# Shaping an antibody interface with ribosomal protein bL9

The starting design was an antibody Fv directed at large ribosomal subunit protein bL9 from Nitrosococcus oceani. All structures and binding outcomes described here were computed, not measured in the laboratory.

Target sequence: MEVILLEQVVNLGKLGDKVAVKSGYARNYLIPQGRAVSATKENEAHFESRKAELEKAAGDKVAVAERCKQALADLGSVTIPAKAGTEGKLFGSVGAADIAEALTKAGVEIGKKEVRLPEGALRQVGEYELVIHLHPTVEAPIKVVVTGEEE

Starting design: VH: QVQLVQSGAEVKKPGASVKVSCKASGYNFDYLLMHWVRQAPGQGLEWMGRIILFNGETKYAPRLQDRVTMTRDTSTSTVYMELSSLRSEDTAVYYCARGVLSVDLGRESLDYWGQGTTVTVSS VL: DVVMTQSPLSLPVTLGQPASISCKSSQSLLDDDGDSLLNWFQQRPGQSPRRLIYKASKRDSGVPDRFSGSGSGTDFTLKISRVEAEDVGVYYCMQSLQEPYTFGQGTRLEIK

Computed backbone of the complex, before any changes:
Amino acid sequence: MEVILLEQVVNLGKLGDKVAVKSGYARNYLIPQGRAVSATKENEAHFESRKAELEKAAGDKVAVAERCKQALADLGSVTIPAKAGTEGKLFGSVGAADIAEALTKAGVEIGKKEVRLPEGALRQVGEYELVIHLHPTVEAPIKVVVTGEEE
Amino acid sequence: QVQLVQSGAEVKKPGASVKVSCKASGYNFDYLLMHWVRQAPGQGLEWMGRIILFNGETKYAPRLQDRVTMTRDTSTSTVYMELSSLRSEDTAVYYCARGVLSVDLGRESLDYWGQGTTVTVSS
Amino acid sequence: DVVMTQSPLSLPVTLGQPASISCKSSQSLLDDDGDSLLNWFQQRPGQSPRRLIYKASKRDSGVPDRFSGSGSGTDFTLKISRVEAEDVGVYYCMQSLQEPYTFGQGTRLEIK
């Protein structure tokens, strides 16, 4: 039985692939779960119309992400003043939300979820090389400089 | 320092088209989205659509999408909104308003507005 | 479409007194960062709208601190602690969570 995949299915294919599978697998698993449709002429035509829309939308998201990456590269760095004690330890911390806000105020709209802090919030003054995850296929480096406010 | 300056008032007959311009200055045009919002006399605000300025991609409000076209000219930092097949109910002030580029489009949108362009549709 | 409902639609206020405007959405405006994407605009007579508040409670630069926004999810309030003569105009809430963006009906603030 041939089906058209509506998403990537591990070990079977990717969005839009027409694949031959056992009829029970299609009827009892793929189709009921919305992961495929039967490869009829009507479904093929419907998918081709929808495919163009889906591909355009996905391409638009990647293009926006690549433009944001370029904007971050042009910015180069952002400075976040924070209250610090002796030896540069912050009284609080600088988290993903604080970094996202600083980047957004600098002209590149970034949300908290795009900021990756694998070791958690920043608790010291200093310079940090961070990665912004703009899209599953687009990452952008950014330098974050945390300064003390006692001046 | 961000400034949005729109073209002047227009008077049109039913069935004609109107093209309103919005010139941006004061920051990088490539990082803009431009939204258009209209306001009929004595009425509230209606979002018409937006254009992504670096690539020209648009999204329109569904009930206007057959009649509205948004374009841009990156060399002059100018956005255009064209509304065709005009009706008396299209009499309104038309505003451009800024959005900034974001991967989740529209999070902090419409922070700066143009001065508005009055379009009057009368027979 | 997300329906935005404001109340009251007309708000006469004595100078120096507080004012409060309610905005309710037909669905939650929370994004996946936990922010409510609700904006407040002021439109003075004969002028363009001006954004006052974004993300429900964050005041734009240059907006007087007598303006404050509160609420989350579906229920939002704009407050003016002491109304001044320059505050006359129409106030709109707008959701920016999803396109098409939608506005409340507006609240006309007038001095008694």
């Amino acid at each position: 039985m041939e089906v058209i995949l509506l998403e990537q299915v591990v070990n079977l294919g990717k969005l839009g692939d027409k694949v031959a599978v056992k009829s029970g697998y299609a009827r009892n698993y793929l189709i009921p779960q919305g992961r495929a449709v039967s490869a009829t002429k009507e479904n093929e035509a419907h998918f081709e119309s929808r495919k163009a829309e889906l591909e355009k939308a996905a391409g638009d998201k990647v293009a926006v992400a690549e433009r944001c990456k370029q904007a971050l590269a042009d910015l180069g760095s952002v400075t976040i003043p924070a209250k610090a004690g002796t030896e540069g330890k912050l009284f609080g911390s600088v988290g993903a939300a604080d970094i996202a806000e600083a980047l957004t105020k600098a002209g590149v709209e970034i949300g908290k979820k795009e900021v990756r802090l694998p070791e958690g919030a920043l608790r010291q003054v200093g310079e940090y090389e961070l990665v912004i995850h703009l899209h599953p296929t687009v990452e952008a480096p950014i330098k974050v400089v945390v300064t003390g406010e006692e001046e | 320092q961000v400034q949005l300056v729109q073209s002047g008032a227009e008077v049109k007959k039913p069935g004609a088209s109107v093209k309103v311009s919005c010139k941006a200055s004061g920051y990088n045009f490539d990082y803009l989205l431009m939204h258009w919002v209209r306001q009929a006399p004595g009425q509230g605000l209606e979002w018409m659509g937006r254009i992504i300025l670096f690539n020209g991609e648009t999204k329109y409000a569904p009930r206007l999408q057959d009649r509205v076209t948004m374009t841009r000219d990156t060399s002059t930092s100018t956005v255009y909104m064209e509304l065709s097949s005009l009706r008396s109910e299209d009499t309104a002030v038309y505003y451009c308003a800024r959005g900034v580029l974001s991967v989740d489009l529209g999070r902090e949108s419409l922070d700066y507005w143009g001065q508005g362009t009055t379009v009057t549709v009368s027979s | 479409d997300v329906v935005m409902t404001q109340s009251p639609l007309s708000l006469p206020v004595t100078l120096g007194q507080p004012a409060s405007i309610s905005c309710k959405s037909s669905q939650s405006l929370l994004d996946d960062d936990g922010d409510s994407l609700l904006n407040w605009f002021q439109q003075r007579p004969g002028q363009s709208p001006r954004r006052l508040i974004y993300k429900a409670s964050k005041r734009d630069s240059g907006v007087p601190d007598r303006f404050s926004g509160s609420g989350s999810g579906t229920d939002f309030t704009l407050k003016i602690s002491r109304v001044e003569a320059e505050d006359v105009g129409v106030y709109y809430c707008m959701q920016s969570l999803q396109e098409p963006y939608t506005f409340g009906q507006g609240t006309r603030l007038e001095i008694k």

Residues are numbered sequentially along each chain, without an antibody numbering scheme.

The Fv straddled two neighbouring patches. On the first, a target helix, heavy-chain Y31, F54 and L101 together covered A63, V64, R67, C68 and A71, while heavy-chain D30 paired with R67. On the second, running from target E109 to E114, the third heavy-chain loop (CDR-H3) met both glutamates, and light-chain D32 and D33 engaged target K112 and K113. Each variant below added one mutation to the running best.

## 1. Heavy-chain E57N

The E57N variant was predicted to bind far more tightly than the starting design. In CDR-H2, the glutamate had formed a salt bridge with target K56 but also lay near the negative charge of target D60. Asparagine gave up the bridge and hydrogen-bonded to D60, while light-chain D32 gained a backbone hydrogen bond with target K113. Turning repulsion into a hydrogen bond apparently outweighed the lost ion pair. E57N was carried forward.

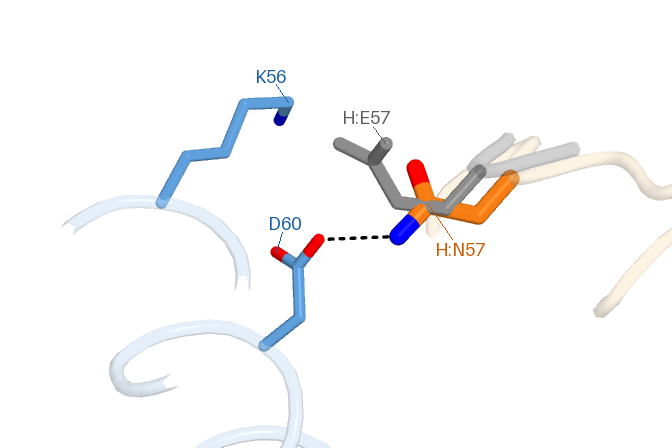
Heavy-chain E57N beside target K56 and D60, with the old side chain gray, the new one orange and target residues blue. Each close-up shows one of several predicted models, with close polar atoms joined by dashes; the description keeps to bonds found in a majority of the models.

## 2. Heavy-chain L101W

L101W scored far below the running best and was dropped. This CDR-H3 leucine had rested against V64, R67 and C68 on the target helix. With tryptophan, the complex could not be modelled reliably, so new contacts were unknown, but the large indole was probably too bulky for the site.

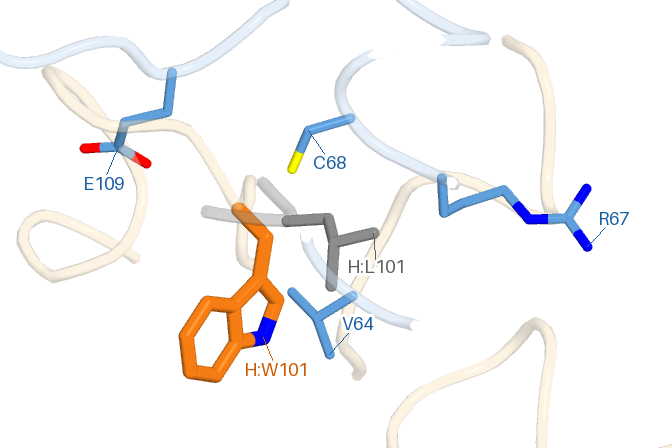
Heavy-chain L101W laid onto the earlier design's pose, with target V64, R67, C68 and E109.

## 3. Heavy-chain R107Y

R107Y, also in CDR-H3, was predicted to diminish binding sharply. Arginine had lain against target E109 and formed a salt bridge with target E114, whereas the variant gave no dependable binding geometry. A rigid, neutral ring was presumably a poor substitute for a flexible cation between two acids. Arginine stayed.

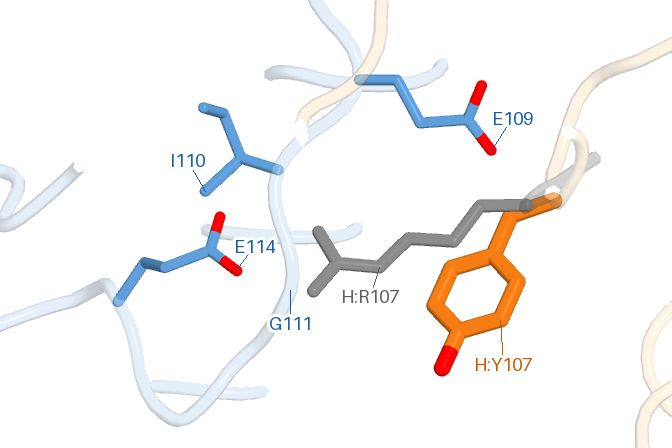
Heavy-chain R107Y laid onto the earlier design's pose, with target E109, I110, G111 and E114.

## 4. Heavy-chain F54K

The CDR-H2 mutation F54K was predicted to destabilize the complex severely and was discarded. Phenylalanine had covered target A63, V64 and R67. The variant's placement was uncertain, but lysine would remove a flat nonpolar surface and bring a positive charge close to R67.

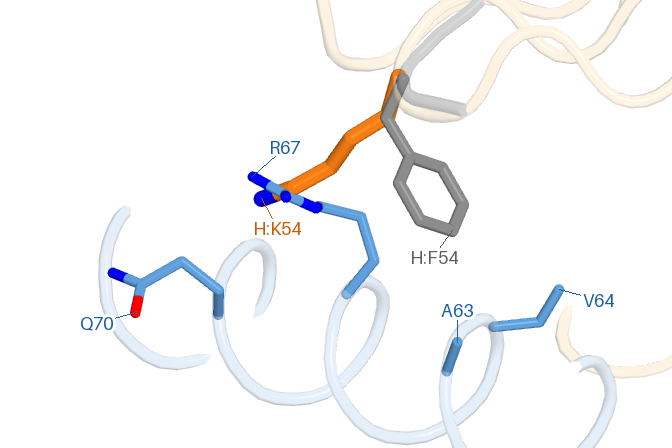
Heavy-chain F54K laid onto the earlier design's pose, with target A63, V64, R67 and Q70.

## 5. Heavy-chain V103L

With V103L, the Fv was predicted to bind much more weakly. Valine in CDR-H3 had touched target A65 and L134, and leucine kept both while also reaching E114. However, heavy-chain L101 lost contact with target C68. The longer side chain may have displaced the loop, at a cost that relief of a like-charge pairing between heavy-chain D104 and target E114 did not repay. Valine was retained.

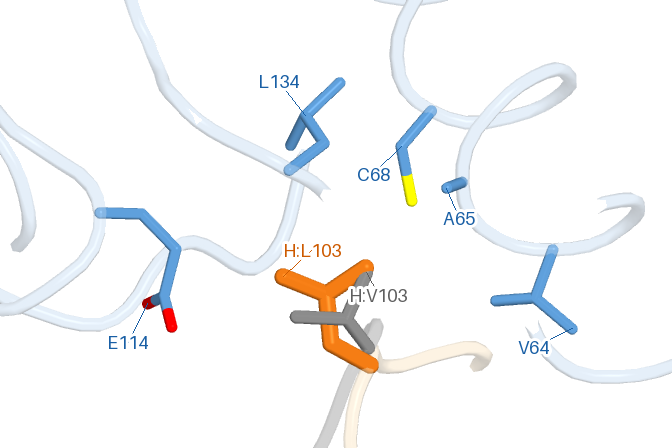
Heavy-chain V103L with target V64, A65, C68, E114 and L134.

## 6. Heavy-chain S102G

S102G was predicted to boost binding and joined E57N in the running best. Serine had leaned on target E109, while glycine only grazed target V64, C68 and E109. Its heavy-chain neighbours gained contacts: V100 reached target G107, R107 reached target G111, and L101 formed a backbone-to-backbone hydrogen bond with E109. Although light-chain D32 lost its backbone hydrogen bond with target K113, glycine's small size and flexibility seemed to let CDR-H3 settle more closely.

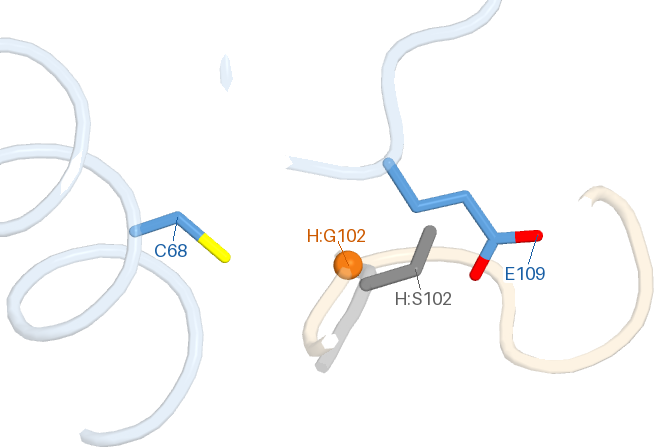
Heavy-chain S102G with target C68 and E109.

## 7. Heavy-chain F54W

F54W scored far below the new running best and was set aside. Tryptophan covered target A63, V64 and R67, as phenylalanine had. Yet heavy-chain N57 lost its hydrogen bond to target D60, and heavy-chain L101 parted from V64. The larger ring appeared to fit only at its neighbours' expense.

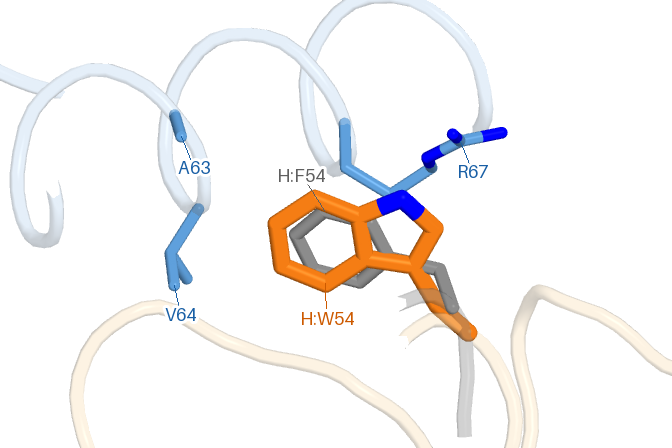
Heavy-chain F54W with target A63, V64 and R67.

## 8. Heavy-chain G102H

G102H was predicted to destabilize the complex greatly. Where glycine had made little contact, histidine pressed against target E109 and I110 and hydrogen-bonded to E114. In exchange, heavy-chain L101 lost its backbone bond with E109, and heavy-chain R107 no longer packed against target E109 and G111. The added bulk probably disturbed the seating of the loop, so glycine remained.

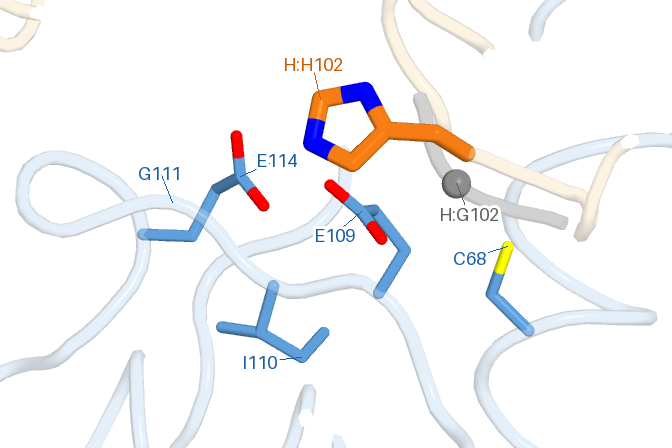
Heavy-chain G102H with target C68, E109, I110, G111 and E114.

## 9. Heavy-chain F54E

The F54E variant was predicted to bind far more weakly and was not kept. Glutamate might in principle have paired with target R67, but no trustworthy arrangement emerged. Together with the lysine result, this suggested that the patch at target A63 and V64 favored nonpolar cover over a charge of either sign.

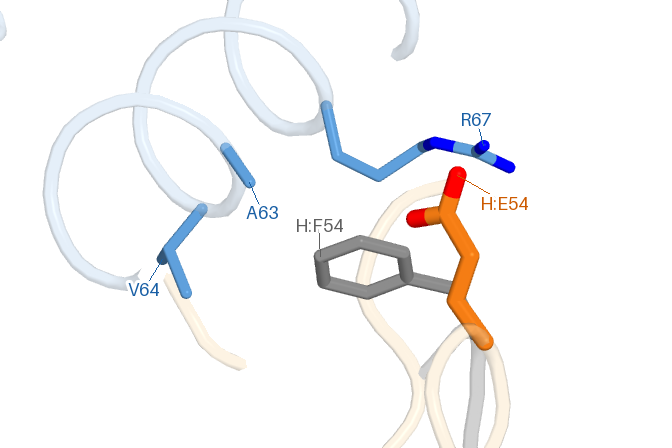
Heavy-chain F54E laid onto the earlier design's pose, with target A63, V64 and R67.

## 10. Heavy-chain L105F

L105F scored about level with the running best, which stayed unchanged. The CDR-H3 leucine had merely brushed target E109. Phenylalanine made contact with target V64, while a salt bridge between light-chain K58 and target E101 disappeared. These changes may have cancelled, or both may have mattered little.

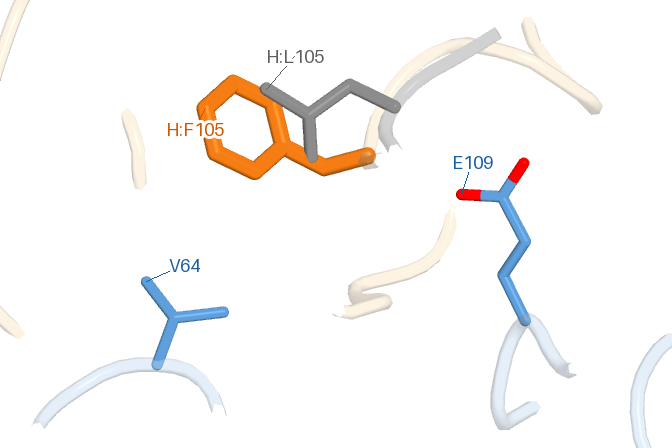
Heavy-chain L105F with target V64 and E109.

## 11. Heavy-chain L101V

L101V was predicted to diminish binding greatly, so leucine was kept. Leucine had spanned target V64, R67 and C68 while its backbone bonded to target E109. The valine variant could not be placed with confidence. Its shorter side chain plausibly failed to reach across the same surface.

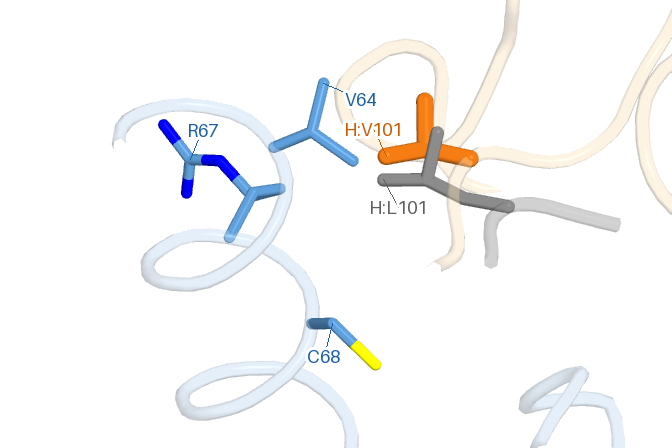
Heavy-chain L101V with target V64, R67 and C68.

## 12. Heavy-chain F54Y

F54Y, which added a hydroxyl to the ring, scored far below the running best. Tyrosine kept contact with target R67 but left A63 and V64. The hydrogen bond from heavy-chain N57 to target D60 also vanished, as did the bridge from light-chain K58 to target E101. Accommodating the polar group probably shifted the ring off its nonpolar seat. Phenylalanine stayed.

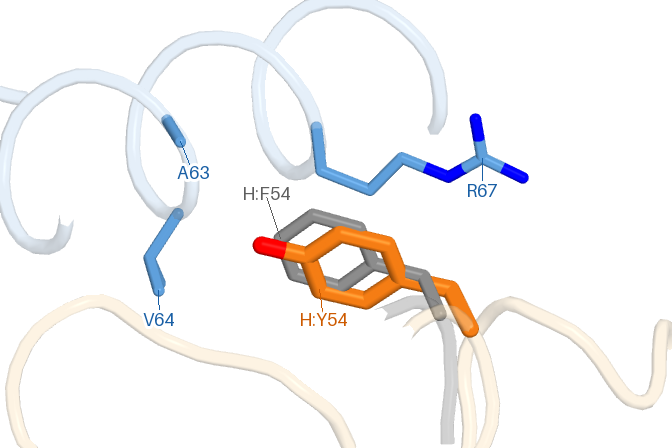
Heavy-chain F54Y with target A63, V64 and R67.

## 13. Heavy-chain R107P

R107P was predicted to destabilize the complex severely and was rejected. Despite lying near positively charged target K113, arginine had supplied packing against target E109 and G111, a backbone hydrogen bond with E109 and a salt bridge with E114. Proline yielded no reliable model. It lacks arginine's reach, charge and backbone NH, and may also have distorted the loop.

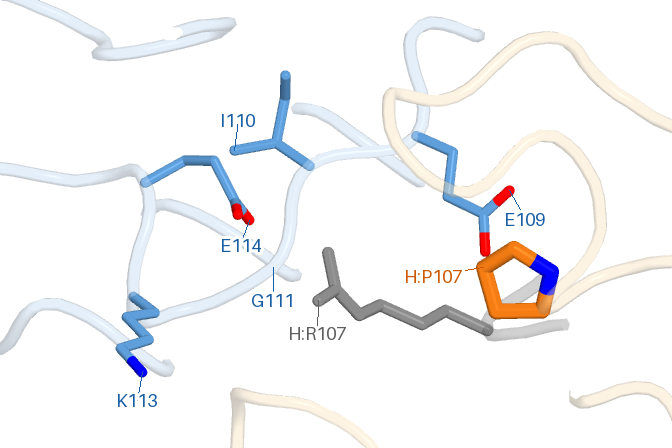
Heavy-chain R107P with target E109, I110, G111, K113 and E114.

## 14. Heavy-chain Y31F

With Y31F in CDR-H1, the Fv was predicted to bind much more weakly. Tyrosine had lain along target R67, Q70, A71 and D74, hydrogen-bonding to D74, whereas phenylalanine touched only R67 and A71. Heavy-chain V100 also left target G107, and heavy-chain L101 lost both its contact with target C68 and its backbone bond to target E109. The hydroxyl seemed to help position the wider interface, and tyrosine was retained.

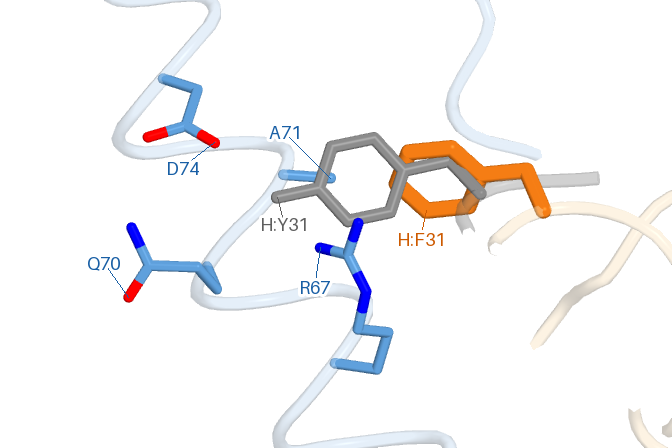
Heavy-chain Y31F with target R67, Q70, A71 and D74.

## 15. Heavy-chain L101I

L101I scored far below the running best and went no further. Isoleucine preserved contact with target R67 and C68 and the backbone bond to E109, but missed V64. Heavy-chain V103 gained its own backbone bond to E109, yet heavy-chain Y31 lost packing against target Q70 and D74, and heavy-chain V100 against target G107. Because leucine and isoleucine are isomers, the result pointed to the position of the branch as the difficulty.

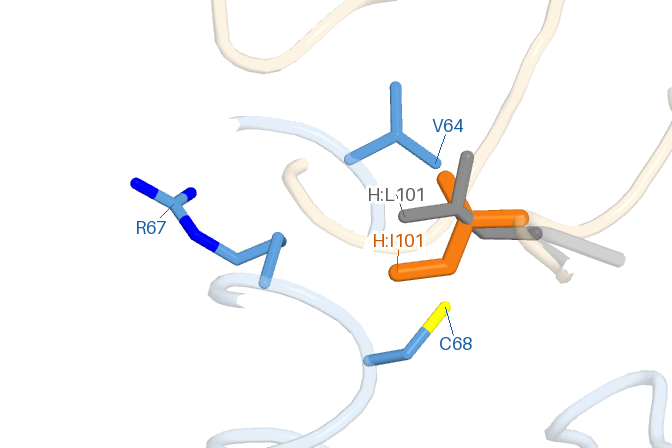
Heavy-chain L101I with target V64, R67 and C68.

## 16. Heavy-chain D30G

D30G in CDR-H1 was predicted to diminish binding. The aspartate's salt bridge with target R67 gave way to a backbone hydrogen bond, and light-chain D32 made the same trade at target K113. Heavy-chain R107 gained a bridge to target E109 and escaped the like charge of K113, while heavy-chain E108 lost a backbone bond with E109. The lost ion pairs probably dominated this mixed exchange, and aspartate was kept.

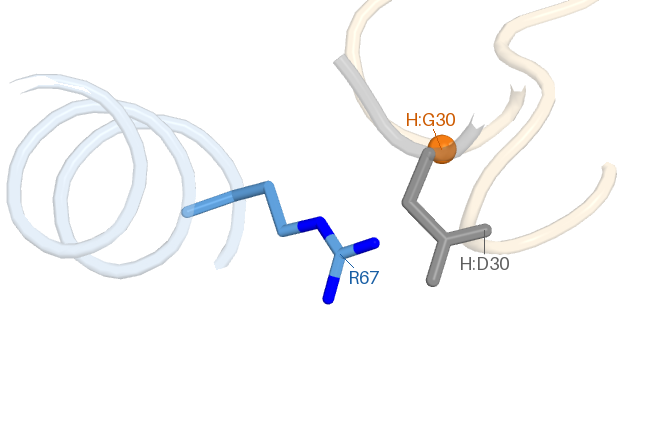
Heavy-chain D30G with target R67.

## 17. Heavy-chain V100L

V100L was predicted to stabilize the complex and was carried forward. Like valine, the CDR-H3 leucine rested on G107 and E109 in the target loop. Meanwhile, heavy-chain L101 lost its backbone bond with E109, and light-chain K58 its bridge to target E101. Leucine may have filled the space better, but the contacts did not explain the gain.

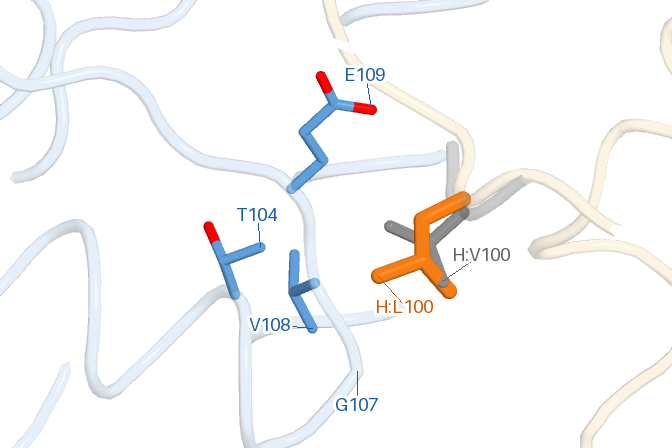
Heavy-chain V100L with target T104, G107, V108 and E109.

## The final design and the target's preferences

The overall best design, heavy-chain E57N+S102G+V100L, was predicted to bind far more tightly than the start, with a confidently modelled interface.

Final design: VH: QVQLVQSGAEVKKPGASVKVSCKASGYNFDYLLMHWVRQAPGQGLEWMGRIILFNGNTKYAPRLQDRVTMTRDTSTSTVYMELSSLRSEDTAVYYCARGLLGVDLGRESLDYWGQGTTVTVSS VL: DVVMTQSPLSLPVTLGQPASISCKSSQSLLDDDGDSLLNWFQQRPGQSPRRLIYKASKRDSGVPDRFSGSGSGTDFTLKISRVEAEDVGVYYCMQSLQEPYTFGQGTRLEIK

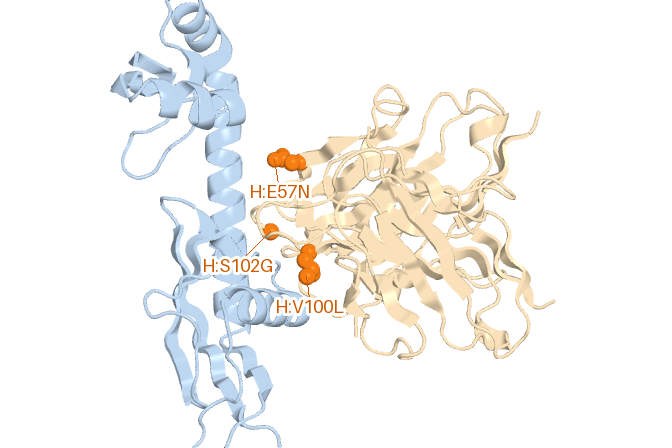
The whole final complex, with the target pale blue, the binder pale orange and the side chains that differ from the start as orange spheres.

Along the target helix, the predictions favored closely matched shapes: phenylalanine at heavy-chain 54 over target A63, V64 and R67, and leucine at heavy-chain 101 against target V64, R67 and C68. Every replacement tried at either position scored far lower, including close chemical relatives. Polar partners framed this core, with heavy-chain Y31 bonding to target D74, heavy-chain D30 pairing with target R67, and neutral heavy-chain N57 meeting target D60.

Elsewhere in CDR-H3, the predictions favored leucine at 100, glycine at 102, compact valine at 103 and arginine at 107, while acidic light-chain D32 and D33 remained against target K112 and K113. Heavy-chain 105 accepted leucine or phenylalanine. The predictions argued against placing an acid beside target D60, enlarging heavy-chain 102 or 103, or removing the polar groups of heavy-chain 30 and 31. They also favored judging a mutation by the whole interface, since several side chains kept or gained contacts while their neighbours lost them.